The nanobody covered a patch of a Bacillota phosphoesterase where an asparagine-bearing loop runs between the end of a helix and several strands with exposed hydrophobic side chains.

Target sequence: MRIGIISDTHIHRHSERLIEFVNRYMENVDMIIHAGDFTSIEVVNVLMKYNNFIGVFGNNDNESIRSVLRDKEILRIMGYKIGIFHGHGEGKTTLERAYDKFKEDRVDIIIFGHSHQPLITTKNKTLMLNPGSPTYKRKGRWYSYILLELKEDGINVAIKFLNK

Starting nanobody: QVQLVESGGGLVQAGDSLRLACAASGITLNKYNVGWFRQAPGKEREYIARIAGYVDITYYADSVKGRYTISRDNAKNTAYLQMNSLKPEDTANYYCAAARKLKPGLAPSGWDYWGQGTQVTVSS

In silico complex, binder last:
Amino acid sequence: MRIGIISDTHIHRHSERLIEFVNRYMENVDMIIHAGDFTSIEVVNVLMKYNNFIGVFGNNDNESIRSVLRDKEILRIMGYKIGIFHGHGEGKTTLERAYDKFKEDRVDIIIFGHSHQPLITTKNKTLMLNPGSPTYKRKGRWYSYILLELKEDGINVAIKFLNK
Amino acid sequence: QVQLVESGGGLVQAGDSLRLACAASGITLNKYNVGWFRQAPGKEREYIARIAGYVDITYYADSVKGRYTISRDNAKNTAYLQMNSLKPEDTANYYCAAARKLKPGLAPSGWDYWGQGTQVTVSS
């Protein structure tokens, strides 16, 4: 199973850039996950038109987005338990907040965002994934996203870096 | 060979309920997105509901939200559409569809496999 992971798109109005991104880079995935900070309901509505989209809201998402998404999700796919949480909040690092959100759920994989820093690491045997952003890099060098492949015998995961 | 077979259609009165089934063979339905569409005479095929592959996240068109429920039984390799509070406007041929890959799901072109349809007629 192939999952496209994005976060922190920060698209305030027109969704054409997101549609172009999905058409070009998500053509061969089974599911798309967005870990929060869309930041317009139009972006959410575009992604909701796809046949397999999962999203959580982030700290910059308004009430219209929060009315249709939750702050966290837990998925069970091919024997893997996957937590999704944006990573916003007070104190600690973003990674620590994302980890602590699921500490009692015993998840295998945590997908988060918020820091805009693409990351693949482990914490206490949990795989921690931050895709960065495919459309918003502020002062960063690269746009980014993650491709996650779940297999019966293991996991392939890659950060993809884009100039544009 | 992939087959989707709808059943459970019929003639009912306004306010009644019906449960449609979509039995799948040649695929493991858990791995697929499943959608329901309907087509009234002289109209285009209309999206009504879908359930995502691997997960039980459901989506509904506004025309049926609150009245229809999509579900999946992985042990029976079957999807269901529970239709409550039926109206004459719900009269249509009902189709199930399946797709594995990420595609726009509101249009028929986003779906790879189709059933032959089951007729639902709602009299006033």

All structures and binding outcomes here were predicted by computation, and none was measured. Numbering is sequential along each chain and follows no antibody scheme.

At the start, the binder's CDR3 followed the target's K49 to N52 stretch and reached D30, CDR1 met target N51 and N52, and CDR2 spanned target M48 to I77. Each round edited the baseline, the best design so far.

## Round 1

N to F at position 33, I to Y at position 57 and G to H at position 110 lowered predicted affinity. In CDR2, binder Y57 reached beyond the isoleucine's contact with target I54 to hydrogen-bond with G55 and E73. However, binder F33 could not make the asparagine's hydrogen bonds to target N51 and N52, which may have outweighed that. Binder H110, like the glycine, only grazed target N51.

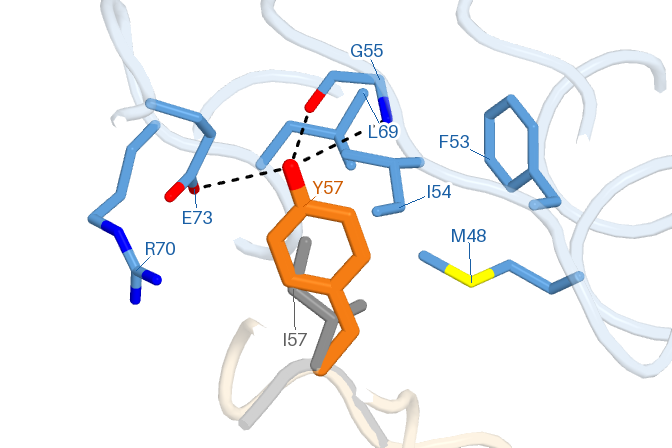
I to Y at position 57 near target I54, G55 and E73, with the old binder overlaid on the new pose (old side chain gray, new orange, target blue). These views use one predicted model apiece and draw its polar contacts as dashes; a bond that most other predictions lack is treated as absent in the text.

## Round 2

N to S at position 33 and G to Y at position 53 brought a large predicted loss. Binder S33 held target N51 but lost N52. Binder Y53 gained contact with target M1, M31 and D30, but the glycine's backbone hydrogen bond to N52 disappeared. Both edits thus removed bonds to target N52, a plausible cause.

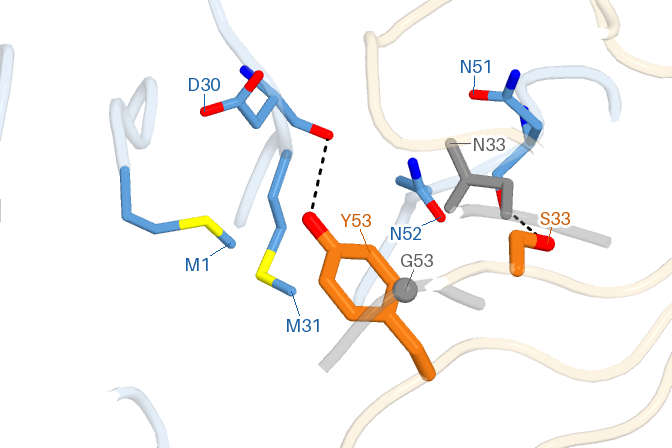
G to Y at position 53 and N to S at position 33, with target M31, N51 and N52.

## Round 3

R to T at position 50, Y to K at position 54 and P to G at position 104 were strongly disfavored by the calculation. No reliable complex emerged. Binder R50 had hydrogen-bonded to the backbone of target M48 and Y50, probably beyond a threonine's reach. The other edits removed binder rings that had rested against target I77 and Y50, respectively.

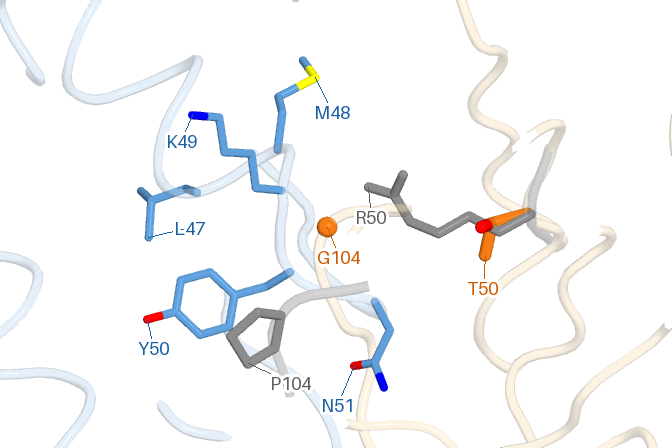
R to T at position 50 and P to G at position 104, overlaid on the earlier pose near target M48 and Y50.

## Round 4

With Y to V at position 54, P to L at position 104 and G to I at position 110, predicted affinity fell sharply. The binder could not be placed with confidence. Valine may be too short to cover target M1, I77 and M78 as binder Y54 had, while replacing proline and glycine could have reshaped CDR3.

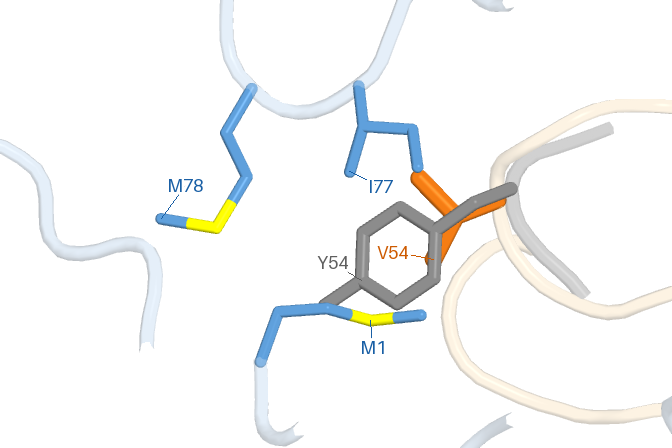
Y to V at position 54, with target M1, I77 and M78.

## Round 5

R to L at position 50 and Y to A at position 54 were predicted to be very damaging. The binding mode became uncertain. Leucine cannot donate the arginine's hydrogen bonds to the target backbone, and alanine offers little surface to target M1, I77 and M78.

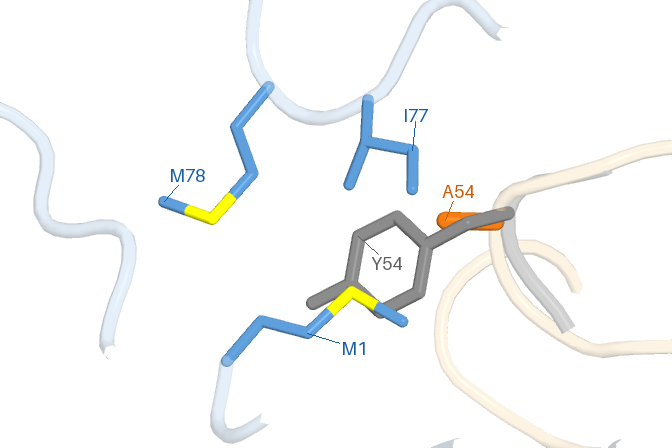
Y to A at position 54, facing target M1, I77 and M78.

## Round 6

N to L at position 33 and R to Y at position 100 caused a steep predicted loss. Binder L33 touched target N51 without the old hydrogen bonds. Binder Y100 lost the arginine's salt bridge to target D30, and neighboring K101 lost its own and sat near the like-charged target R2. Stripping polar contacts from this polar surface probably hurt.

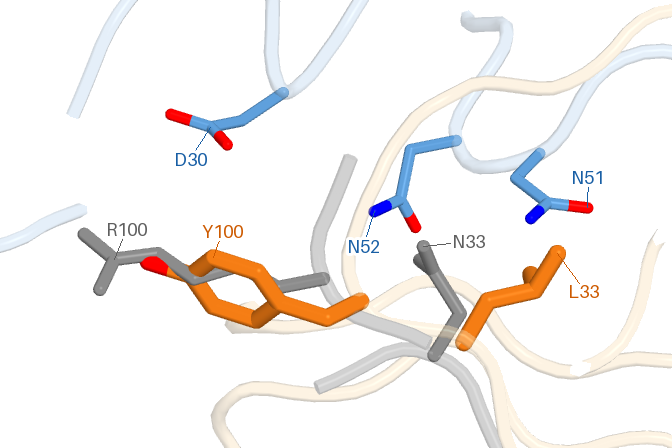
N to L at position 33 and R to Y at position 100, with target D30, N51 and N52.

## Round 7

N to D at position 33, I to Y at position 57 and R to K at position 100 raised predicted affinity. Binder D33 kept the asparagine's size, stayed against target N51 and N52, and hydrogen-bonded to the N52 backbone. Binder Y57 met target L69 and hydrogen-bonded to E73. Binder K100 only brushed target D30, so the salt bridge at this position appeared dispensable.

The same tyrosine had featured in round 1, suggesting that its companions made the difference, though no edit was isolated. All three entered the baseline.

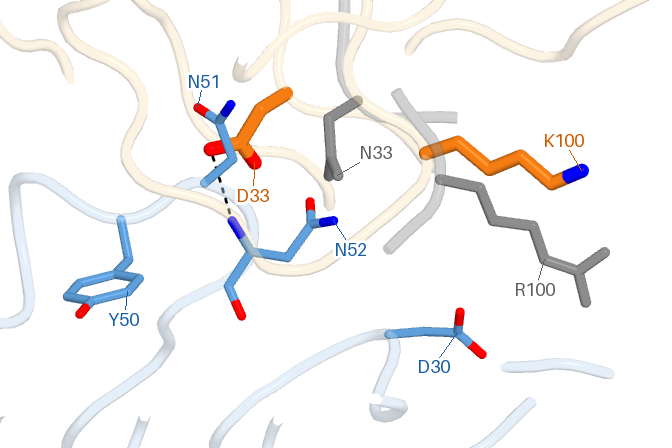
N to D at position 33 and R to K at position 100, beside target D30, N51 and N52.

## Round 8

The calculation heavily disfavored R to W at position 50, Y to V at position 59 and K to V at position 100. It gave no dependable structure. Binder R50 and Y59 had both engaged target M48, through its backbone and by nonpolar contact, respectively. Losing those probably mattered more than losing binder K100's faint contacts.

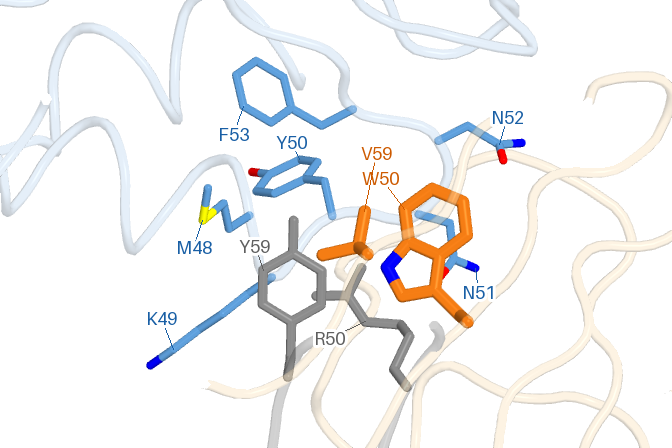
R to W at position 50 and Y to V at position 59, near target M48 and Y50.

## Round 9

Predicted affinity dropped steeply with R to A at position 50, G to K at position 53 and Y to R at position 54. The complex was again unresolved. Besides removing the arginine's backbone bonds, the edits put positive charges where binder Y54 had covered target M31, I54 and I77, a likely mismatch with that hydrophobic patch.

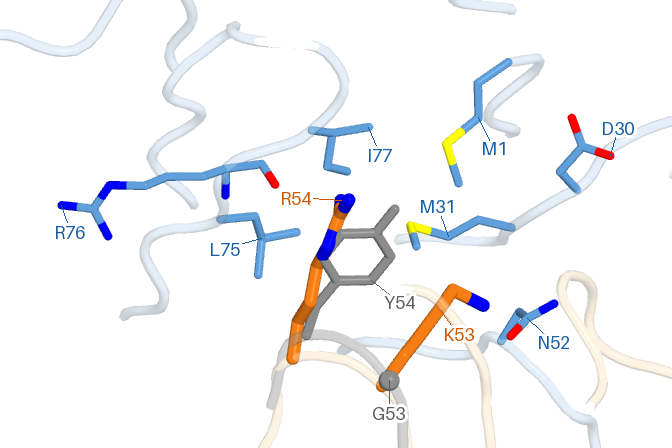
Y to R at position 54 and G to K at position 53, overlaid on the earlier pose near target M31 and I77.

## Round 10

Y to L at position 57 and K to R at position 100 produced a predicted gain. Binder L57 gave up the hydrogen bond to target E73 but nestled against M48 and F53 as well as L69, a nonpolar cluster that plausibly suits leucine. The restored binder R100 hydrogen-bonded through its backbone to target N52, without its original salt bridge. Either edit could have contributed, and both were carried forward.

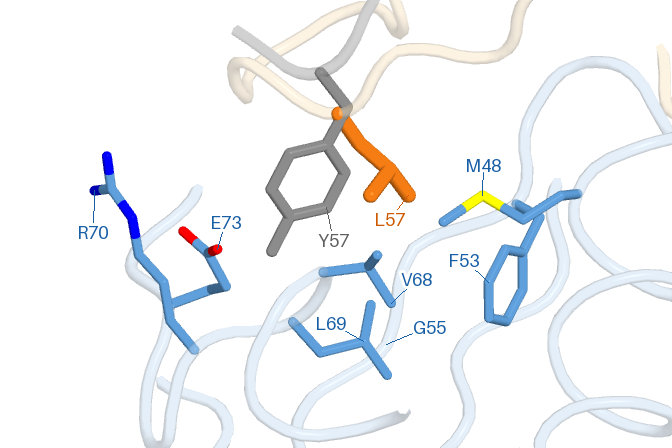
Y to L at position 57, with target M48, F53, L69 and E73.

## Round 11

D to N at position 33 and Y to F at position 54 led to a predicted loss. Binder N33 still hydrogen-bonded to target N52, though no longer to its backbone. Binder F54 lay against target M1, I77 and M78, leaving the tyrosine's contacts with M31, I54 and R76. Binder L57 also lost target M48 and F53, so a shift of CDR2 may explain the result.

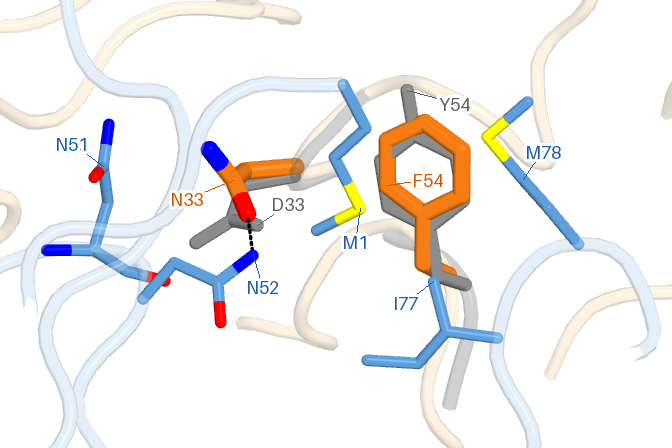
Y to F at position 54 and D to N at position 33, with the old binder overlaid on the new pose near target N52 and I77.

## Round 12

L to A at position 57, A to R at position 99 and P to V at position 104 were predicted to be highly damaging. No trustworthy placement was found. Alanine would leave target M48, F53 and L69 less covered, arginine might crowd target N51 where binder A99 had fitted, and the proline against target Y50 was gone.

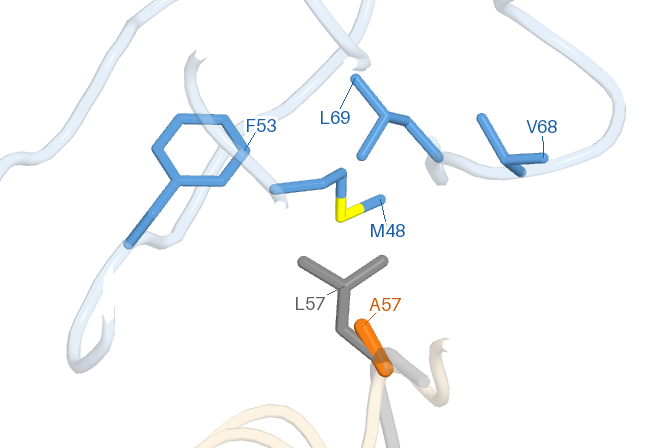
L to A at position 57, overlaid on the earlier pose beside target M48, F53 and L69.

## Round 13

L to I at position 102 and L to M at position 106 sharply reduced predicted affinity. Binder I102 still touched target V29, I32 and Y50 but lost the leucine's backbone hydrogen bond with D30, while binder M106 kept the contact with target K49. Isoleucine's branching near the backbone may have strained CDR3, but the contacts hardly explain so large a drop.

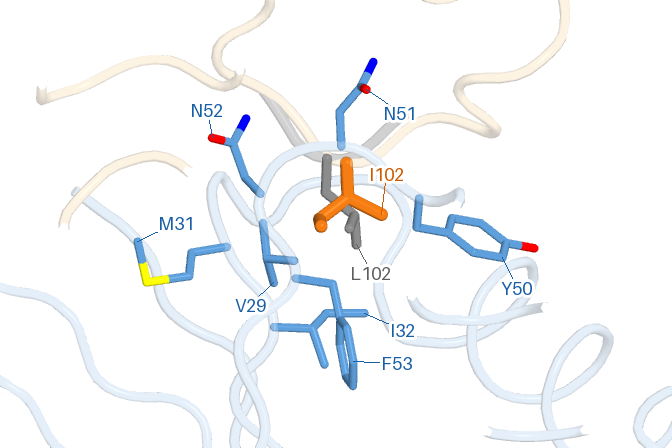
L to I at position 102, among target V29, I32 and Y50.

## Round 14

A large predicted loss followed K to S at position 101, L to M at position 102 and W to F at position 111. The modelled complex was unreliable. Binder K101 had bonded to target N52 through its backbone, which serine could also do. Altering the fit of binder L102 among target V29, I32 and Y50, or shrinking binder W111 against target N51, may have mattered more.

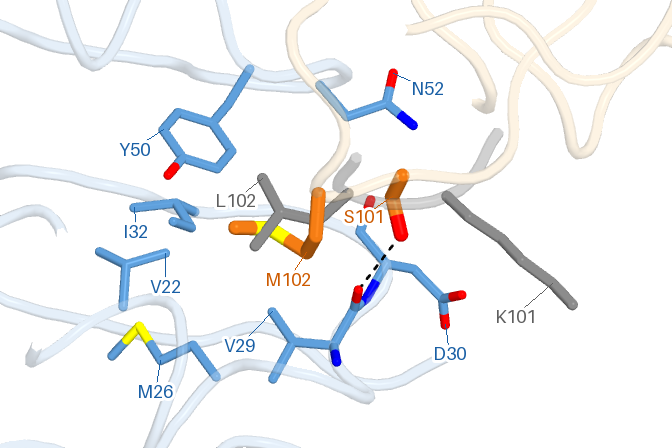
L to M at position 102 and K to S at position 101, near target V29, I32 and N52.

## Round 15

P to G at position 104 and G to D at position 105 were strongly disfavored in the prediction. The binder's position was left in doubt. Binder P104 had leaned on target Y50, and G105 had paired backbones with target K49. Proline's rigidity and glycine's freedom probably shaped this turn together.

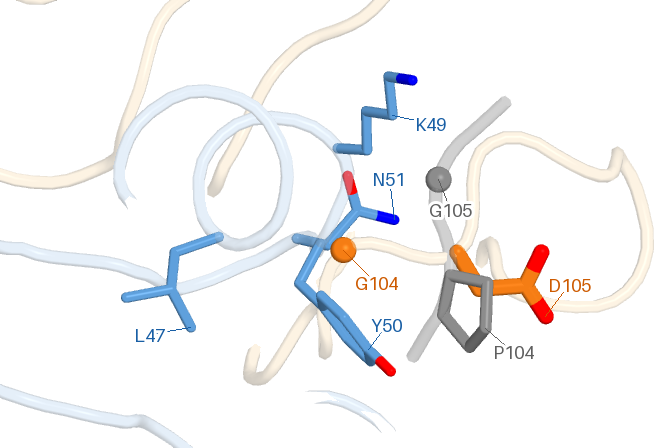
P to G at position 104 and G to D at position 105, overlaid on the earlier pose by target K49 and Y50.

## Round 16

Predicted affinity plunged with T to M at position 58, L to G at position 102 and L to F at position 106. No convincing complex formed. Binder T58 had only skimmed target M48, and L106 had lain along target K49. The likeliest cost was removing the binder side chain that sat among target V29, I32 and Y50.

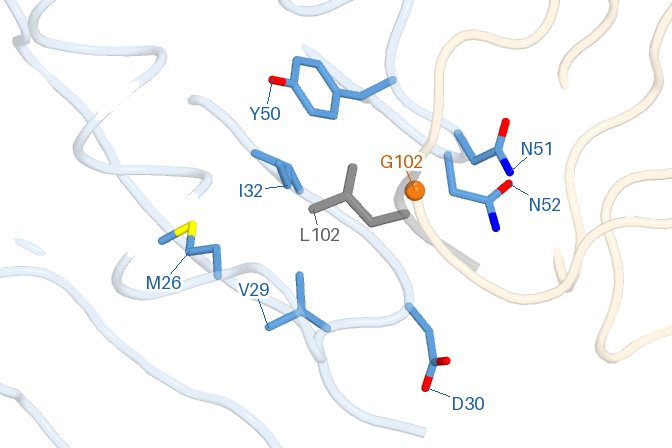
L to G at position 102, with target V29, I32 and Y50.

## Round 17

D to E at position 33, G to K at position 53 and Y to A at position 54 gave a large predicted loss. Binder E33 preserved the aspartate's contacts, and K53 added contacts with target M1, M31, D30 and N52. Binder A54, however, kept only target I77 of the tyrosine's partners, and L57 lost target M48. The added contacts apparently could not replace that hydrophobic cover.

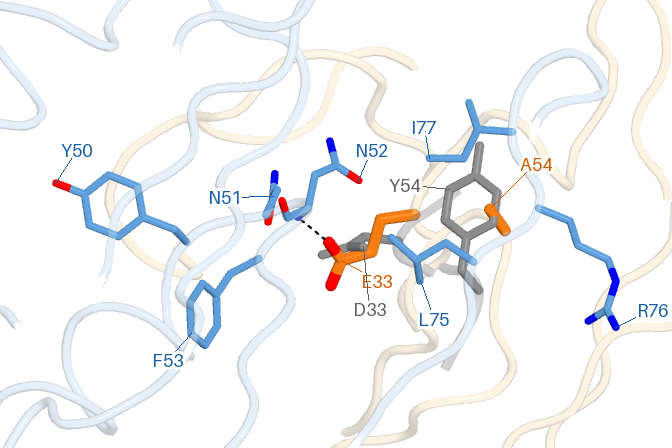
Y to A at position 54 and D to E at position 33, with target N51, N52 and I77.

## The resulting design

The round 10 design was the best overall, with a confidently modelled interface and much higher predicted affinity than the start. Its net edits were N to D at position 33 and I to L at position 57.

Final nanobody: QVQLVESGGGLVQAGDSLRLACAASGITLNKYDVGWFRQAPGKEREYIARIAGYVDLTYYADSVKGRYTISRDNAKNTAYLQMNSLKPEDTANYYCAAARKLKPGLAPSGWDYWGQGTQVTVSS

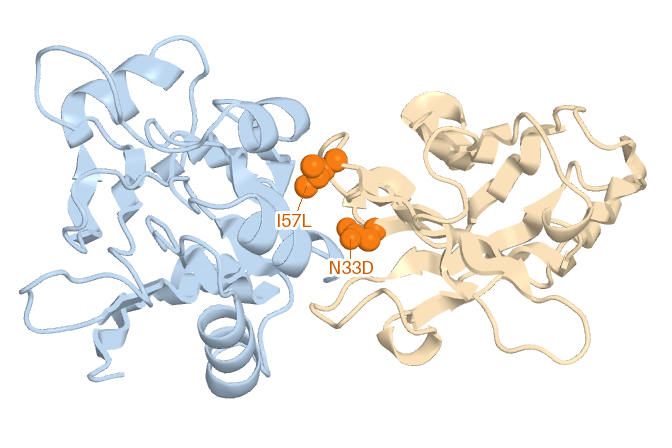
The final complex, with the target pale blue, the binder pale orange and side chains differing from the start as orange spheres.

Because edits always came in groups, preferences at single positions remain inferences. The predictions favor a short hydrogen-bonding side chain at binder position 33, with aspartate against target N51 and N52 in the best design. In CDR2, they favor binder R50 reaching the target's M48 backbone, Y54 covering target M31, I54 and I77, and L57 against target M48, F53 and L69. In CDR3, they favor binder L102 among target V29, I32 and Y50, and the P104 and G105 turn that follows the target's backbone. Salt bridges to target D30 were not required.

The predictions argue against nonpolar side chains at binder position 33, bulk at 53, small or charged side chains at 54, and replacing R50, P104 or L102, the last even with a close chemical relative.